The target is a RelE/ParE family toxin from a type II toxin-antitoxin system of Yokenella regensburgei. Its binding site combines strands and helices, with hydrophobic side chains bordered by charged ones.

Target sequence: MMKYLSFIETPLFSRDRHSVMEEDEFQELQSYLLEHHEHGYVIAGTGGCQKIRWSRRNVAGKRGGIRVIYYVRLCSEKIYLLMVYPKNVKDDLTEKEKQAIAKVIHTLR

Starting binder: NEEEKEEKLFQFAMELYFIVYRGSGVSKEEYEELVSEVVKFLGEDAREDLDTIYDLMKKAEKAKGEEKEKLIKKAEKILDKIFEKAQQ

Structure prediction before any mutation:
Amino acid sequence: MMKYLSFIETPLFSRDRHSVMEEDEFQELQSYLLEHHEHGYVIAGTGGCQKIRWSRRNVAGKRGGIRVIYYVRLCSEKIYLLMVYPKNVKDDLTEKEKQAIAKVIHTLR
Amino acid sequence: NEEEKEEKLFQFAMELYFIVYRGSGVSKEEYEELVSEVVKFLGEDAREDLDTIYDLMKKAEKAKGEEKEKLIKKAEKILDKIFEKAQQ
């Protein structure tokens, strides 16, 4: 069965992605997630959110690496894009952030 | 439509729960702008609850320990009510 997933951006994600990638690169990220979302690292304490590393094509070295936080909800055929940030700005989600995300995900039920 | 509603609820929930769990960092002006958007979508019924959440968060900024946690928990429960009702 062929599967089609649509993307939902949070306002936080939308504001931050414009500072870290161009629109055509964002389309590349979306294409990658359509095929490979299952390979993201599952983040404990978030209700099932995942993290991937993404290398920005025009930024070399450490500054090129970013983190994308997302949630796949197969029953509604959606990938929710929650947060994006450069690795050198933020290391890991805080416990408060994980708790907030868990609450947000829970309200989808 | 239902898809647009689900998207908006998710987006509002992300904003509001993050405000509550972070505890600070939002100005009254920024919060009022968010309230206007939420009320436009969910109806005026939500305004009183959202105003109460702001008051709770301002009190929580001045509190410590168990009292602070209780205030944050109160705000969280009001948010739970808002979003539970919105999904009916």

This 88-residue minibinder lays helix 1 across the site, while helix 4 meets the target's last helix around K103 and T107. All structures and binding outcomes here are computed predictions, not measurements. Each mutant is compared with the parent sequence, the best design up to that point.

What does M14->I do in the binder's first helix? Computed binding goes down. Isoleucine touches the same target residues as methionine, T10, L82 and V104, but binder E15 loses its salt bridge to target R15. The branched, stiffer side chain may fit less comfortably and disturb its neighbours.

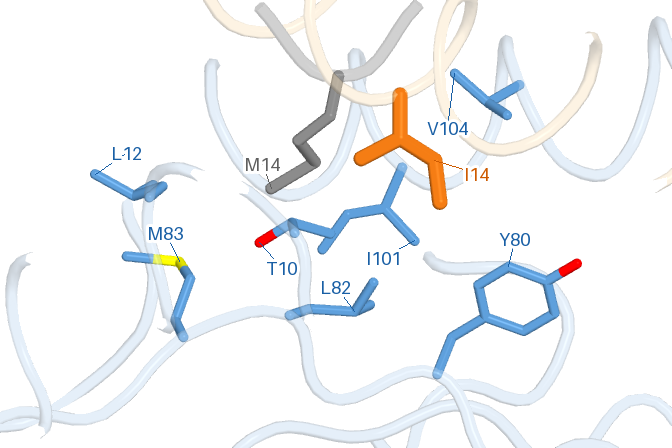
M14->I near target T10, L82 and V104, with the old side chain gray, the new one orange and target residues blue. Only one of the repeated predictions is pictured each time, with dashes for its possible hydrogen bonds; some don't hold up in repeat predictions, and the text doesn't count them.

How does the binder take E15->Y, one position along? The modelled interaction gets much weaker. Glutamate rests against target P11 and pairs with R15, whereas tyrosine keeps only the proline contact. Trading a charge pair for a bulky ring is the likely cost.

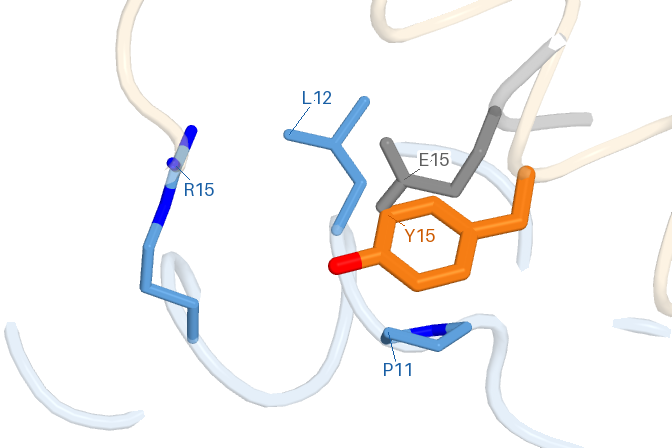
E15->Y beside target P11, L12 and R15.

What happens with D80->E and F83->M in binder helix 4? Computed binding falls. The longer acid still pairs with target K103, but methionine fails to hold the ring's contact with target T107. That loss is a plausible cause, though the two changes are not tested apart.

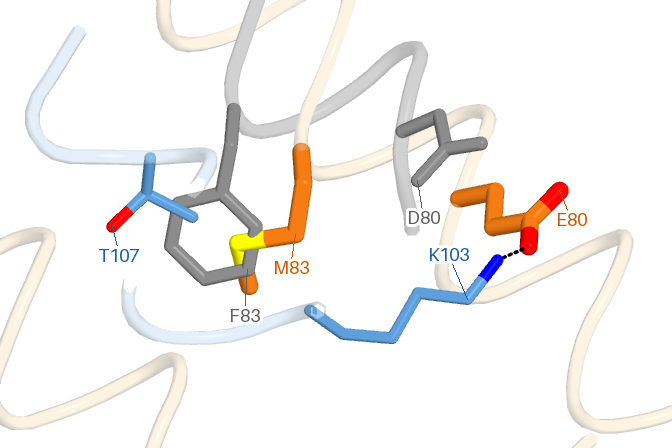
D80->E and F83->M with target K103 and T107.

And E15->Q with F18->L, both in helix 1? The modelled interaction stays about as strong, with the binder in a shifted pose. Glutamine gives up target R15 but hydrogen-bonds to the backbone of target E9. Leucine keeps target M83 and I101, leaves E97 and A100, and reaches L82. Binder E7 also finds new polar partners, so gains may offset losses. The parent sequence stays.

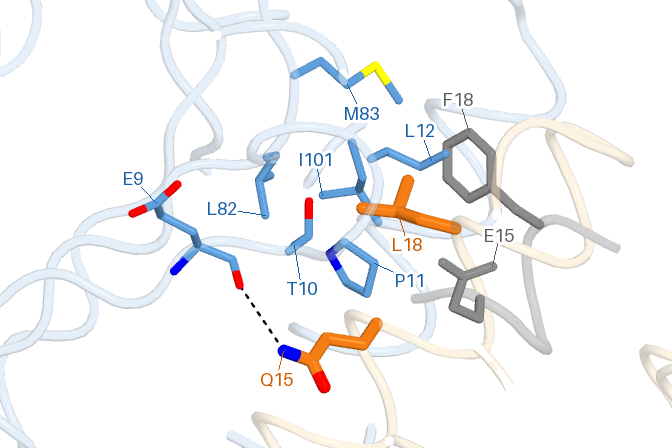
E15->Q and F18->L among target E9, P11, L82, M83 and I101.

What comes of pairing F10->L in helix 1 with Q87->M in helix 4? Computed binding drops sharply. Binder F10 sits among target T10, Y80, L82, V104 and L108, and the smaller leucine no longer reaches L82. Methionine still touches target T107 but cannot replace glutamine's hydrogen bond to its backbone. Either loss could matter.

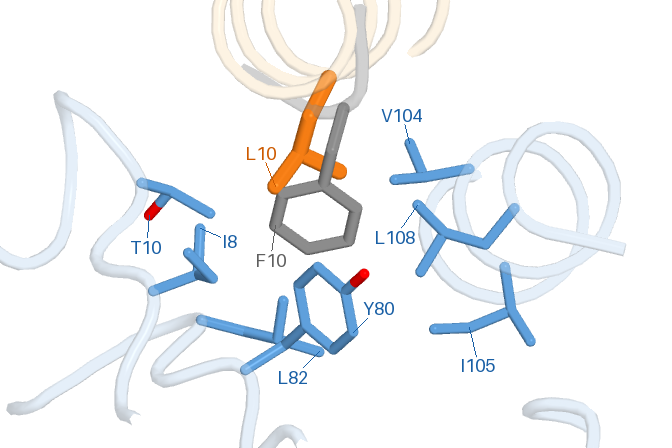
F10->L among target T10, Y80, L82, V104 and L108.

How do M14->L and F83->Y fare together? This mutant has a weaker modelled interaction. Leucine keeps methionine's partners and adds target I101, and tyrosine still lies on target T107. Those contacts do not explain the decline, although nearby, binder Q87 loses its backbone hydrogen bond.

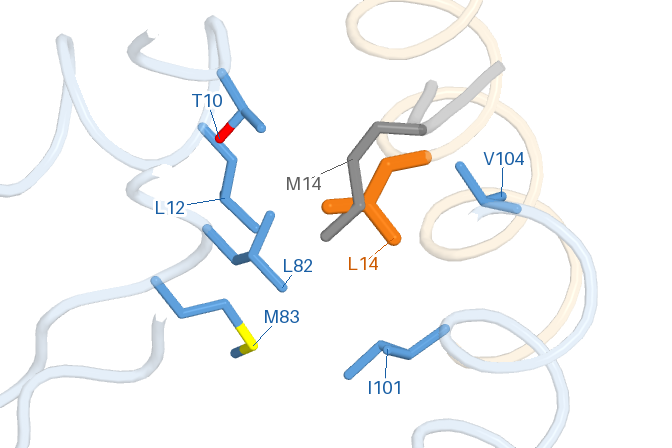
M14->L near target T10, L82, I101 and V104.

What about S24->E, in the loop after binder helix 1? Computed binding goes up, and this mutant becomes the parent sequence. Neither residue makes lasting contact with the target, so the effect is presumably indirect. Elsewhere, binder E7, F10 and F18 pick up contacts with target K78, I105 and L12, respectively.

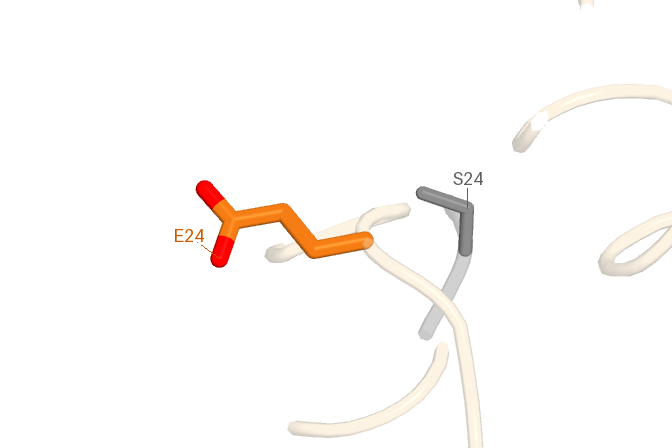
S24->E, with no target residue close enough to be drawn.

What does F83->Y do alone on this parent sequence? The modelled interaction weakens greatly. Phenylalanine sits against target T107, while tyrosine only grazes it, and several helix 1 contacts disappear. Both mutants carrying this tyrosine lose ground, which suggests the added hydroxyl is poorly accommodated.

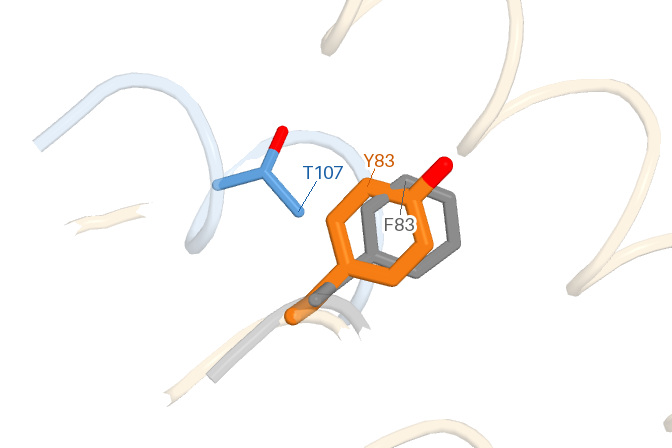
F83->Y next to target T107.

And the same added hydroxyl in helix 1, F10->Y? Computed binding goes down steeply. Tyrosine retains target Y80, V104 and L108 but loses T10, L82 and I105. This largely hydrophobic pocket probably offers little room, and no good partner, for a polar tip.

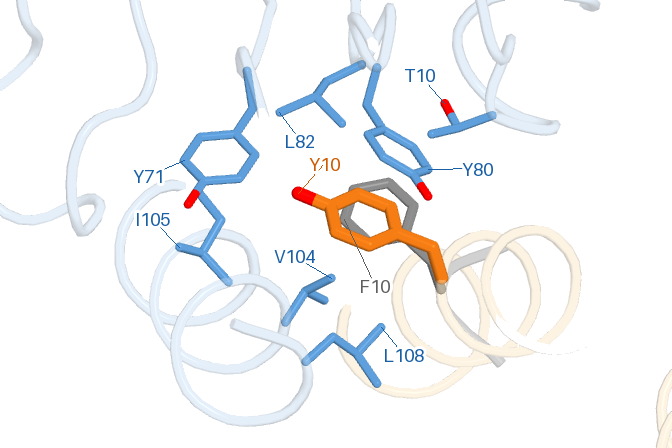
F10->Y among target T10, Y80, L82, V104, I105 and L108.

What follows from removing a binder hydroxyl with Y17->F? The modelled interaction gets weaker. The ring still lies against target K103 and V104 but no longer touches A100. Tyrosine's extra reach may help it span this stretch of the target helix.

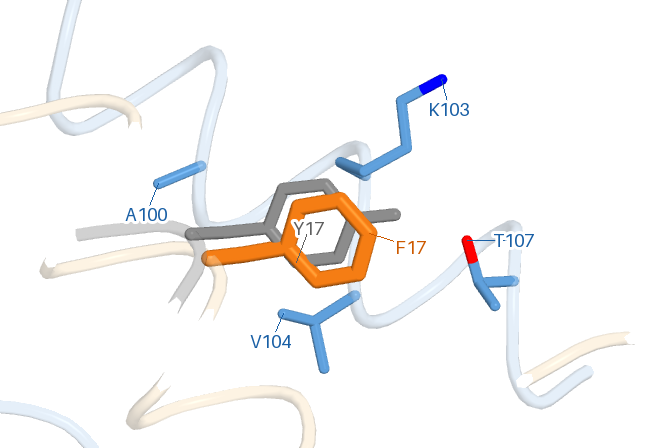
Y17->F beside target A100, K103 and V104.

How does E3->P play out at the start of helix 1? Computed binding hardly moves, and the change is not kept. Glutamate forms a salt bridge with target K78, which proline merely brushes. This peripheral charge pair seems dispensable, and proline is often tolerated in a helix's first turn.

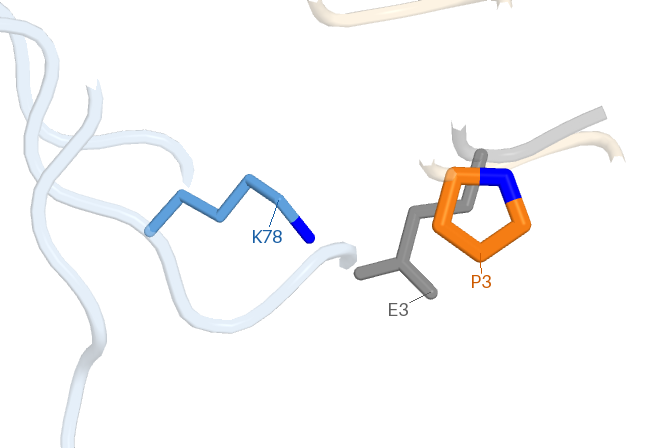
E3->P near target K78.

What do F18->Y and R22->H do further along that helix? Computed binding declines. Tyrosine keeps target L12 and hydrogen-bonds to E97, but loses phenylalanine's contacts with M83, A100 and I101. Histidine replaces arginine's salt bridge to E97 with a hydrogen bond and is no longer a like charge near target K90. The new hydrogen bonds apparently do not repay the combined losses.

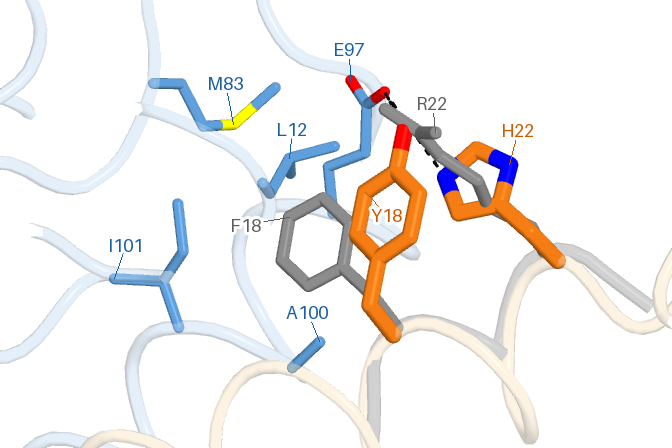
F18->Y and R22->H with target L12, M83, E97, A100 and I101.

What is the effect of Y21->V, near the end of binder helix 1? The modelled interaction gets stronger, and the change is carried forward. Tyrosine lies against target K96, Q99 and A100, and valine touches K96, E97 and A100. A compact side chain may let the two helices settle together better. At the other end, binder L9 now reaches target T107.

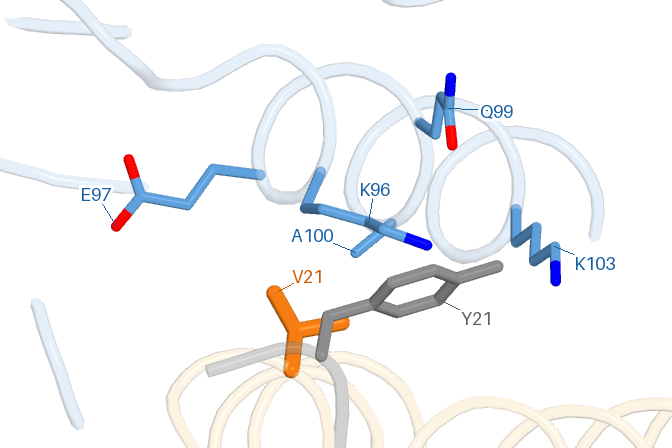
Y21->V against target K96, E97, Q99 and A100.

How does the binder respond to E7->I with Q11->K? Computed binding rises, making this the parent sequence. Isoleucine keeps the contacts with target I8 and K78 without the salt bridge to K78. Lysine stays on target P11 but drops the hydrogen bond to the backbone of E9. A nonpolar neighbour for target I8 may be the benefit, though neither change is tested alone.

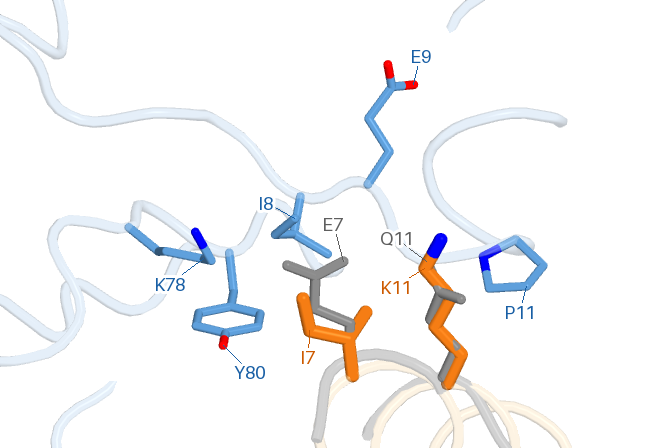
E7->I and Q11->K near target I8, E9, P11 and K78.

What about L9->I in helix 1? The modelled interaction is essentially unchanged, and leucine stays. Both side chains touch target T107, so this spot seems indifferent to where the chain branches.

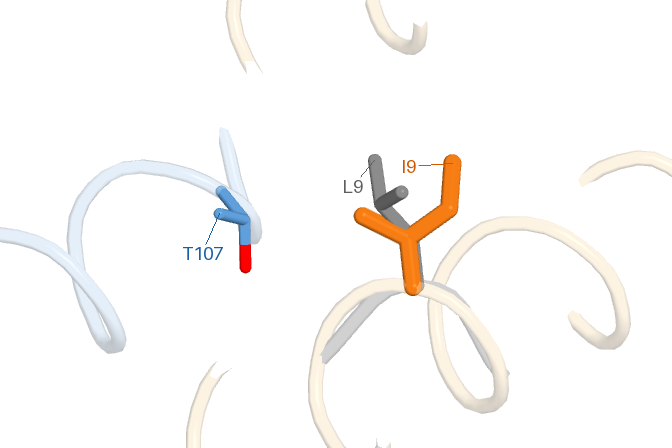
L9->I beside target T107.

What does E69->L do in binder helix 4? Computed binding holds level, and the parent sequence stands. The salt bridge to target K96 goes, and leucine finds no lasting contact. Binder E76 also pairs with K96, which may make E69 redundant.

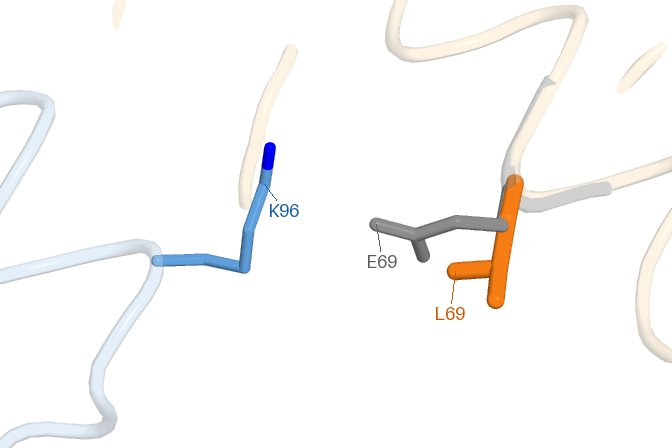
E69->L near target K96.

And K11->Q in helix 1 with E76->D in helix 4? The modelled interaction is about as strong as before, so neither is kept. Glutamine stays on target P11 and restores the hydrogen bond to the E9 backbone, while the shorter acid switches from target K96 to K103. This hints that binder K11 is not essential, although the two changes could cancel.

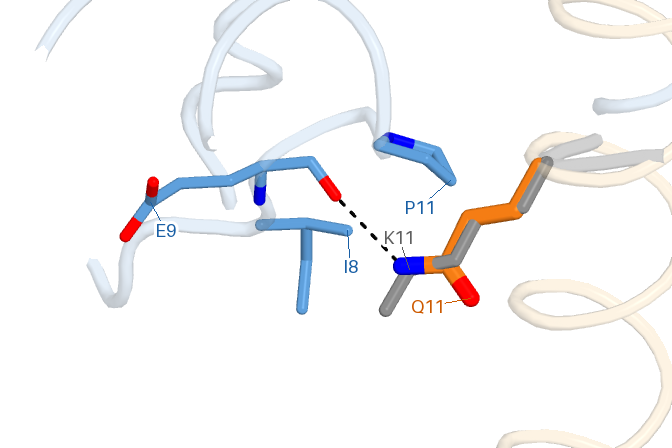
K11->Q near target I8, E9 and P11.

The best design overall carries E7->I, Q11->K, Y21->V and S24->E. Its computed binding is far above the starting binder's, and its interface is predicted with confidence.

Final binder: NEEEKEIKLFKFAMELYFIVVRGEGVSKEEYEELVSEVVKFLGEDAREDLDTIYDLMKKAEKAKGEEKEKLIKKAEKILDKIFEKAQQ

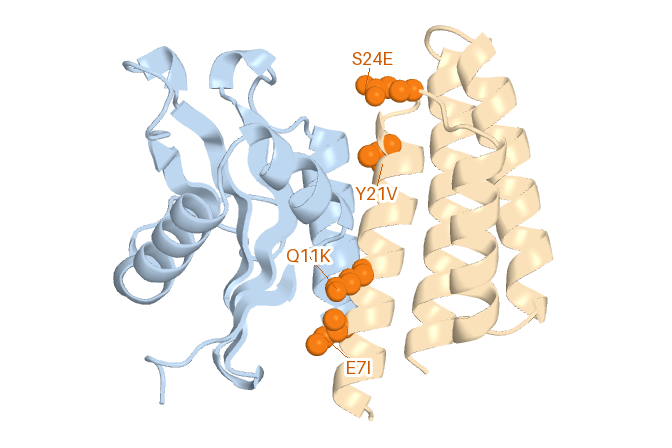
The final complex, with the target pale blue, the binder pale orange and side chains that differ from the start as orange spheres.

For this target, the predictions favor a helix with a hydrophobic stripe: binder F10 against target Y80, L82, V104 and L108, flexible M14 against T10, L82 and V104, and F18 against M83, A100 and I101. Leucine at binder position 18 is tolerated alongside Q15 in a shifted pose. Binder Y17 suits the surface at target K103 and V104, a compact valine suits binder position 21, and isoleucine at position 7, tested with K11, suits target I8. The best design keeps F83 and Q87 in helix 4 and has glutamate at loop position 24.

Around the rim, the predictions favor complementary charges, with binder E15 facing target R15, R22 facing E97 and D80 facing K103, while the salt bridges from binder E3 and E69 appear optional. They argue against tyrosine at binder positions 10, 15 and 83, isoleucine at 14 and phenylalanine at 17. Leucine at 10 or 14, tyrosine at 18 and methionine at 83 or 87 also deserve caution, though each loses only in combination with another change.